Engineer: The target is a phage-like protein from Bacillales, with this sequence: MKLVLRINGKPKTFTVSFVSGRMLRKTLEISKNTNFNNVTLEALDTLVEFVVELFEKQFTVDEFYDGIEADKLLQSVMDCIYQVTGKAAKALEPLSDPNA

The starting minibinder is: SRKRRRELEEALSLLKELLAFILKQIDYAENQYKKHKKDKNFDKESTKQFIKDLKDQKKDIQRMIKKVEKLLEALD

Backbone model:
Amino acid sequence: MKLVLRINGKPKTFTVSFVSGRMLRKTLEISKNTNFNNVTLEALDTLVEFVVELFEKQFTVDEFYDGIEADKLLQSVMDCIYQVTGKAAKALEPLSDPNA
Amino acid sequence: SRKRRRELEEALSLLKELLAFILKQIDYAENQYKKHKKDKNFDKESTKQFIKDLKDQKKDIQRMIKKVEKLLEALD
Repeated sequence: MKLVLRINGKPKTFTVSFVSGRMLRKTLEISKNTNFNNVTLEALDTLVEFVVELFEKQFTVDEFYDGIEADKLLQSVMDCIYQVTGKAAKALEPLSDPNA
Repeated sequence: SRKRRRELEEALSLLKELLAFILKQIDYAENQYKKHKKDKNFDKESTKQFIKDLKDQKKDIQRMIKKVEKLLEALD
């Protein structure tokens, strides 16, 4: 997973390749409790904290809010969630094998 | 076989949760498209592609659900 934030006036790319079972569980919990079509300020802070934790705290909540374009904030969160969901589905694929 | 059944049941439960979540993401993305499709600054093509990617992910998960359900049925 990749995220680009503007830090000190320059674009910086962050990457993460490992998604823990704890982060998957948290992704599902956030999904259940969030109305993505009407995001409250509290829900937004929760989503950003999730992204920071997903990227292993390589950046802070403040750095995320300061470094992301306002009109791309929710989409960048949705992109991260999409990739977590995809990794989870891929990890479950071997269990659908009749010889597992 | 009791261990195998338990593993399949846990996988099925998680797959169904992932499916429910993907449906929420599709709903969000389609609503963004409807709200902004006439806005010149809105990236329609990127949004259309994201919706397509989500629907492809949905189909993959639905396919895995069906496979796991068949495996559970075979254990009975």

Analyst: All structures and changes in binding discussed here are computed predictions, unconfirmed by measurement.

Engineer: The first candidate is Y28I. The binder's Tyr28 rests against the target's Phe36 and Met78. How does isoleucine fare?

Analyst: It is predicted to be strongly deleterious, so the start remains the reference, our best design so far. The candidate cannot be placed reliably on the target. A short, branched side chain may be unable to fill the space the ring occupies.

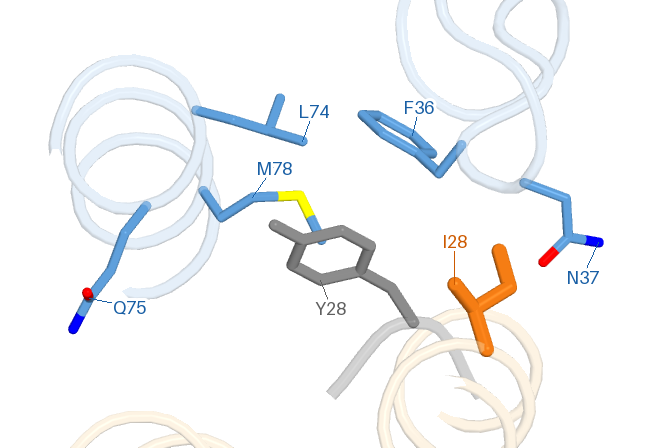
Y28I near target Phe36, Asn37 and Met78, with the old side chain gray, the new one orange and target residues blue. Each close-up shows one of several predicted models, with close polar atoms joined by dashes; only those that persist from model to model count as bonds in the text.

Engineer: What about K67N? In the binder's second helix, Lys67 lies against target Ser96.

Analyst: This replacement is predicted to be beneficial and enters the reference. Asn67 still meets Ser96, while binder Met64 now reaches that serine too and binder Arg63 forms a salt bridge with target Glu93. Removing a long, positive side chain may let its neighbors settle closer.

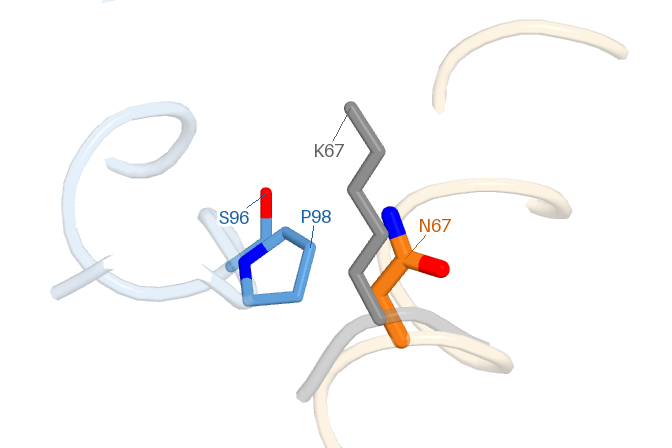
K67N beside target Ser96 and Pro98.

Engineer: Lys24, in the binder's first helix, hydrogen-bonds to the target backbone at Ser31, Lys32 and Thr34. What does K24E do?

Analyst: The prediction is deleterious, and lysine stays. Glu24 only grazes target Ser31, Thr34 and Phe36. Lysine can donate hydrogen bonds to backbone carbonyls and a charged glutamate cannot, which probably accounts for the loss.

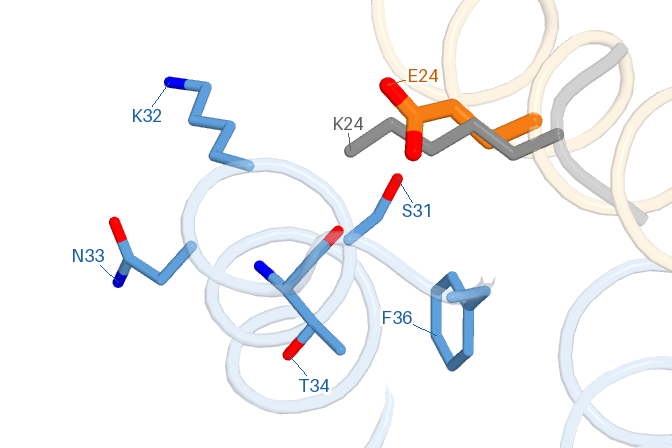
K24E with target Ser31, Lys32, Thr34 and Phe36.

Engineer: And I22T, where the binder's isoleucine sits against target Thr85?

Analyst: That is predicted to be strongly beneficial, making this candidate the reference. Thr22 hardly reaches Thr85. Binder Leu18 gains contact with target Ala89, while binder Lys24 loses its bond to target Lys32. A smaller side chain might let the helix seat better, though the contacts do not explain so large a gain.

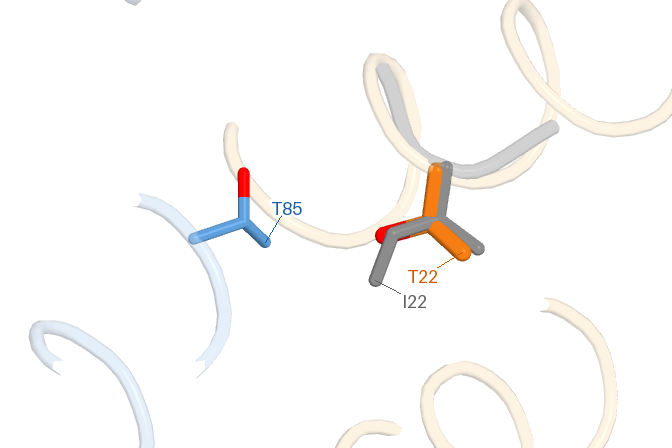
I22T next to target Thr85.

Engineer: Next is F21V+M64K. Binder Phe21 touches target Thr27, Ser31, Phe36 and Ile81, and binder Met64 touches target Ala89, Glu93 and Ser96.

Analyst: Together they are predicted to be strongly beneficial, and both carry forward. Val21 keeps only Ser31. Lys64 stays against Glu93 and Ser96, adding a salt bridge to Glu93 and a hydrogen bond to the Ala89 backbone. Binder Leu8 and Ala11 pick up target Leu95, and binder Lys24 regains its lost bond, though binder Asn67 slips off Ser96. The charge pairing may help, as may relief of crowding at position 21, but neither replacement can be credited separately.

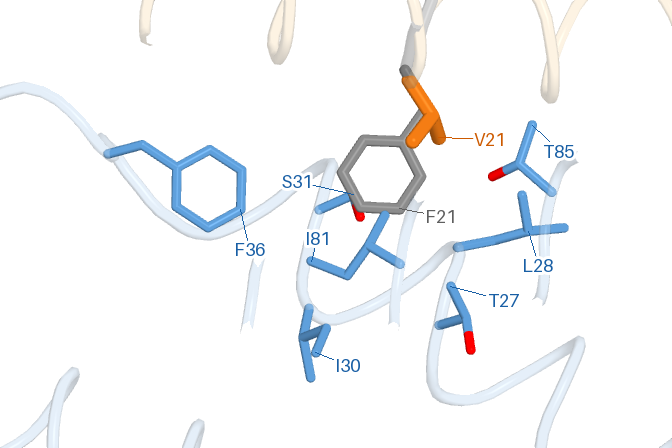
F21V among target Thr27, Ser31, Phe36 and Ile81.

Engineer: How about V21R+F50I? Binder Val21 meets target Ser31, and binder Phe50 lies across target Gln75, Met78 and Tyr82.

Analyst: The pair is predicted to be strongly deleterious and is dropped. Arg21 reaches target Leu28, Ser31 and Lys32, while Ile50 merely brushes Gln75. Losing the aromatic packing could be responsible, as could placing a positive charge beside Lys32.

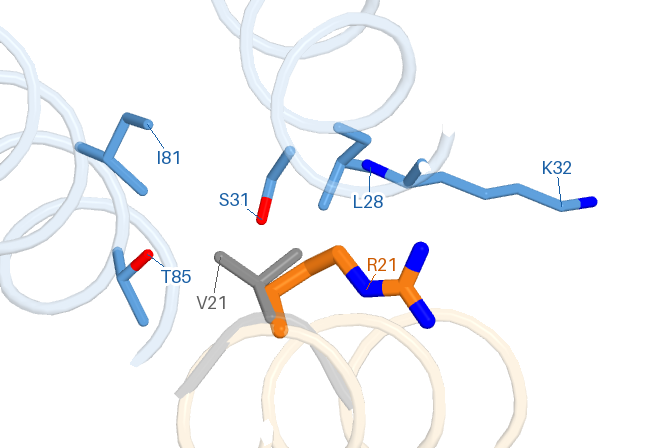
V21R near target Leu28, Ser31 and Lys32.

Engineer: Binder Gln25 hydrogen-bonds to the backbone of target Met78 and nestles against Met78 and Ile81. What happens with Q25L?

Analyst: It is predicted to be neutral, so the reference holds. Leu25 gives up the hydrogen bond but contacts target Phe36, Met78, Ile81 and Tyr82. Broader nonpolar packing plausibly offsets the lost bond.

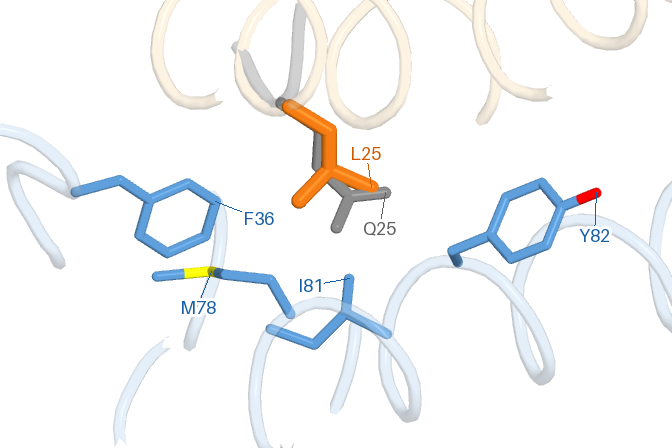
Q25L with target Phe36, Met78, Ile81 and Tyr82.

Engineer: Y28H+R63M changes the binder tyrosine on target Phe36 and Met78, along with the arginine paired with target Glu93. What is the result?

Analyst: A neutral effect is predicted, and neither is kept. His28 preserves the packing and hydrogen-bonds to target Asn37 and the Phe36 backbone, while binder Asn31 loses its bond to Asn37. Met63 makes no lasting contact. Given the isoleucine result, a flat ring seems to suit position 28, although the two replacements could be masking each other.

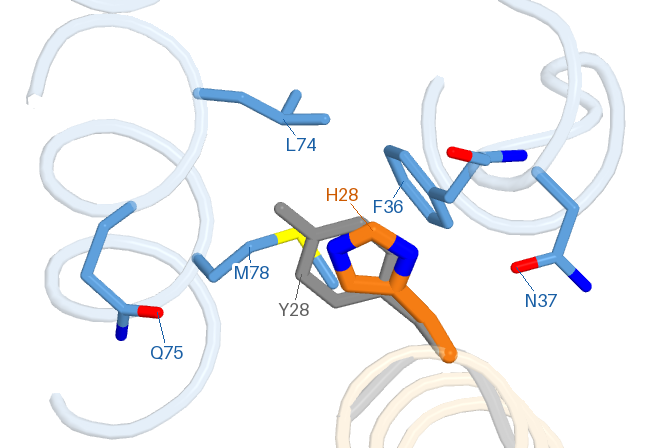
Y28H beside target Phe36, Asn37 and Met78.

Engineer: Binder Asp53 leans on target Tyr82. What does reversing its charge with D53K do?

Analyst: The reversal is predicted to be neutral, leaving aspartate in place. Lys53 leans on the same ring, suggesting that this contact depends little on charge.

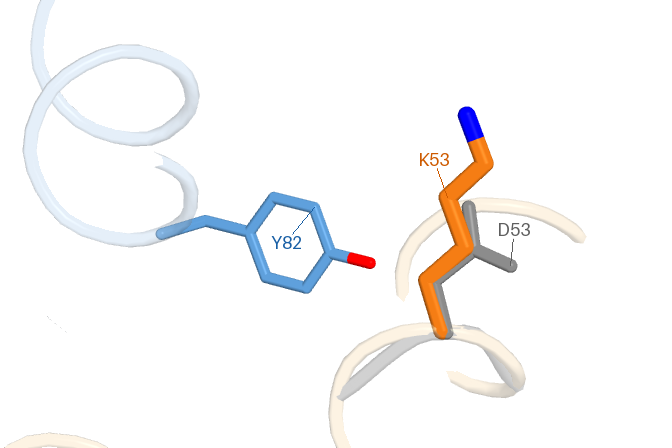
D53K next to target Tyr82.

Engineer: And D53H, replacing that same aspartate against target Tyr82?

Analyst: Histidine is also predicted to be neutral and is not adopted. It maintains the Tyr82 contact, so the position appears to accept different shapes too.

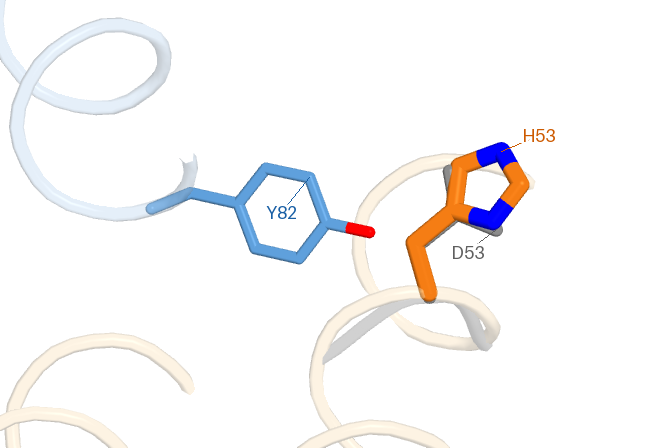
D53H alongside target Tyr82.

Engineer: What about K59A? Binder Lys59 has no persistent contact with the target.

Analyst: The prediction is neutral, with no change to the reference. Ala59 does not engage the target either, which is probably why shortening the side chain matters so little.

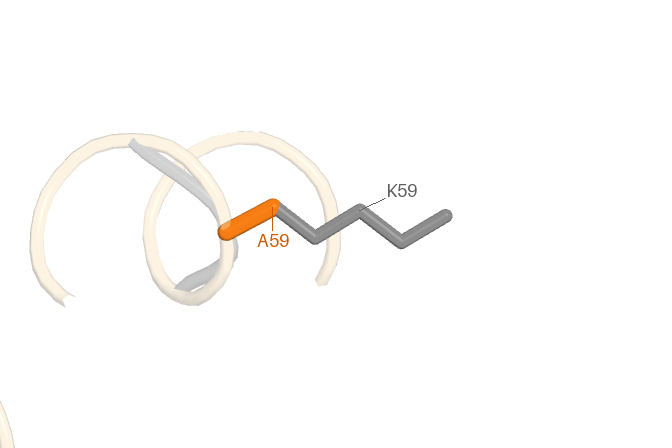
K59A, with no target residue near enough to be drawn.

Engineer: Binder Leu71 rests on target Pro98. How does L71Q compare?

Analyst: It is predicted to be neutral, so leucine remains. Gln71 trades the proline contact for a hydrogen bond to the backbone of target Leu95, and binder Ala11 loses touch with Leu95. Binder Lys64 contacts target Ala89 without its hydrogen bond. These exchanges may roughly cancel.

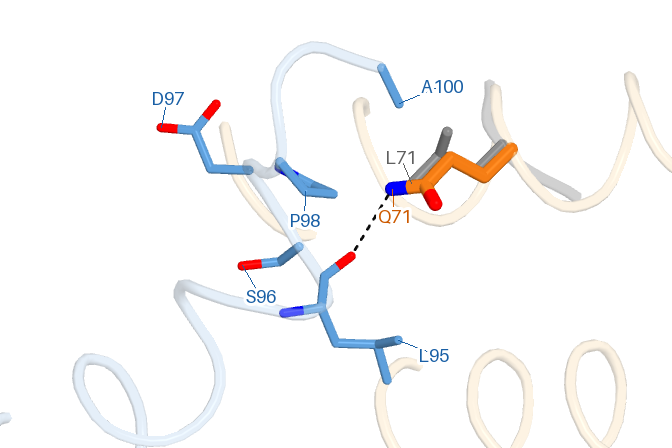
L71Q near target Leu95, Ser96 and Pro98.

Engineer: L54A shortens a binder leucine that just skims target Tyr82. What follows?

Analyst: This candidate is predicted to be neutral and is set aside. Ala54 also skims Tyr82, and binder Gln25 now touches that ring. The leucine's bulk seems to add little to the interface.

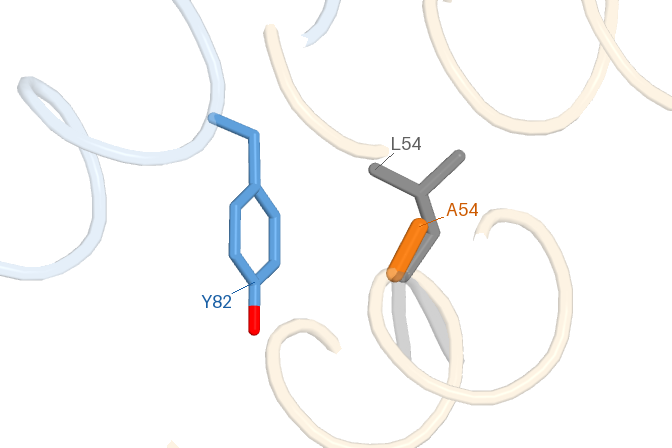
L54A beside target Tyr82.

Engineer: Binder Glu17 lies along target Leu28. What about E17Q?

Analyst: Removing the charge is predicted to be neutral, and the reference stands. Gln17 retains the Leu28 contact, which probably relies on the short hydrocarbon stretch both side chains share.

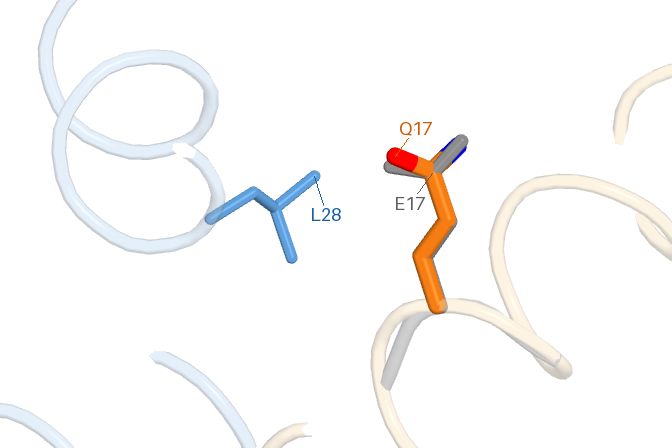
E17Q with target Leu28.

Engineer: Binder Asn31 both touches and hydrogen-bonds to target Asn37. How does N31Y fare?

Analyst: It comes out neutral in the prediction and is not retained. Tyr31 sits against Asn37 without a hydrogen bond, and binder Asp27 loses its own bond to Asn37. Either the ring compensates, or those bonds offer little advantage over bonding with water.

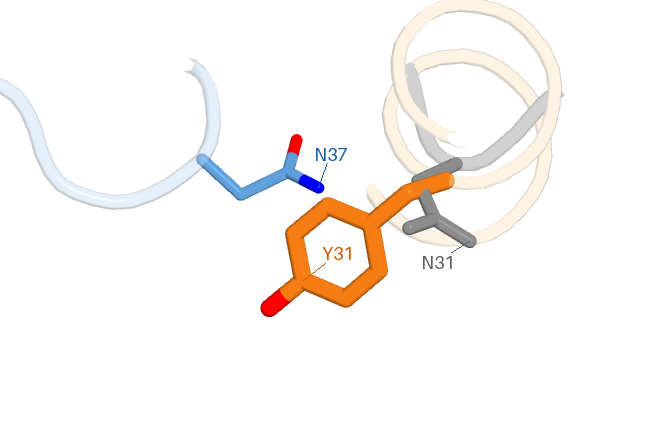
N31Y next to target Asn37.

Engineer: What of E17Q+D53M, replacing the binder's acidic residues against target Leu28 and Tyr82, respectively?

Analyst: The combination is predicted to be neutral, so both acids stay. Gln17 and Met53 keep those same partners. This agrees with E17Q alone and with the other replacements at 53, suggesting that neither site needs a negative charge.

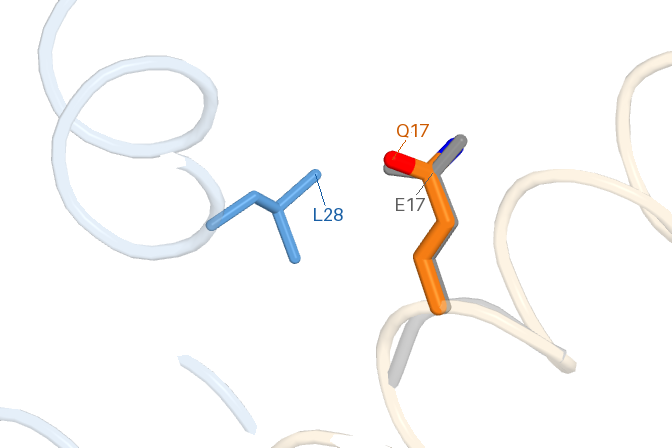
E17Q alongside target Leu28.

Engineer: Binder Gln57 contacts target Tyr82 and Thr85, and hydrogen-bonds to the Tyr82 backbone. What does Q57H do?

Analyst: Its predicted effect is neutral, and glutamine is kept. His57 holds both contacts but bonds to Thr85 instead, while binder Val21 also reaches Thr85. One hydrogen bond apparently substitutes for the other.

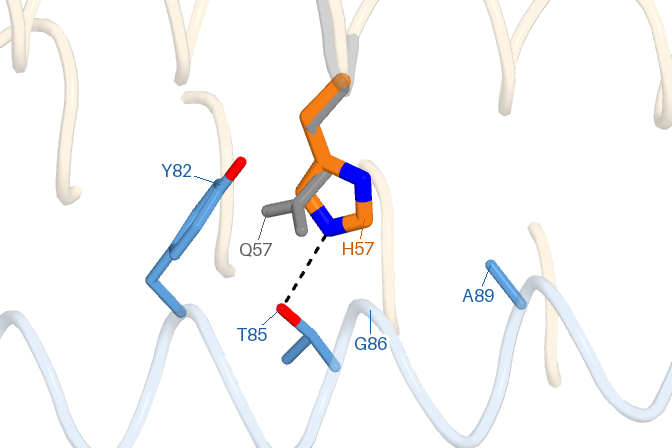
Q57H among target Tyr82, Thr85, Gly86 and Ala89.

Engineer: And L8F, where the binder's leucine meets target Leu95?

Analyst: That is predicted to be neutral and does not alter the reference. Phe8 meets the same leucine and finds no further partner, so the larger side chain probably has little to add.

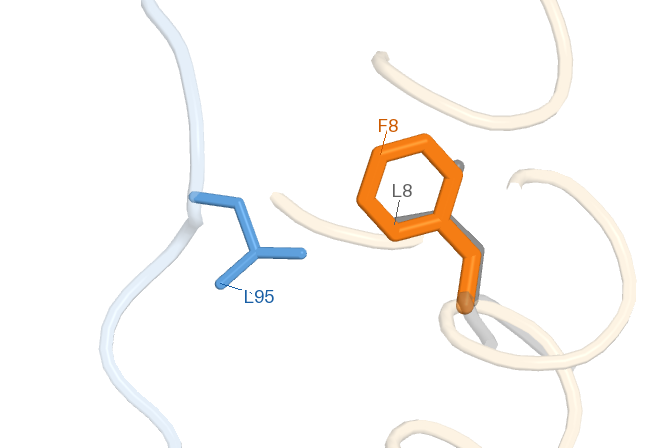
L8F beside target Leu95.

Engineer: Which design is best overall?

Analyst: The reference carrying F21V+I22T+M64K+K67N, a set predicted to be strongly beneficial relative to the start. Its sequence is: SRKRRRELEEALSLLKELLAVTLKQIDYAENQYKKHKKDKNFDKESTKQFIKDLKDQKKDIQRKIKNVEKLLEALD

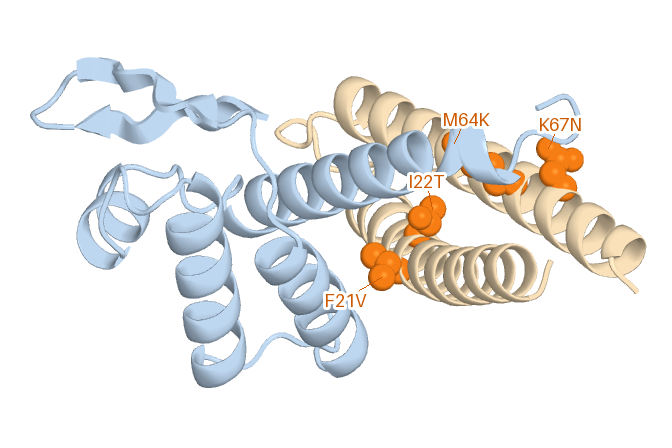
The whole final complex, with the target pale blue, the binder pale orange and side chains that differ from the start as orange spheres.

Engineer: What does this target want from a binder?

Analyst: The predictions favor a ring at binder position 28 against target Phe36 and Met78, and a hydrogen-bond donor such as lysine at 24 facing the target backbone around Ser31 to Thr34. They prefer threonine to isoleucine at 22, and asparagine to lysine at 67. On the evidence of paired replacements only, they also favor a small residue at 21, lysine at 64 beside target Glu93, and phenylalanine at 50 across target Gln75, Met78 and Tyr82. Binder Leu14, Leu15 and Leu18 supply further nonpolar packing in the model, though no candidate varies them.

Binder positions 8, 17, 25, 31, 53, 54, 57, 59 and 71 tolerate the replacements tried, without predicted gain. The changes the predictions argue against are isoleucine at 28, glutamate at 24, and arginine at 21 combined with loss of the ring at 50.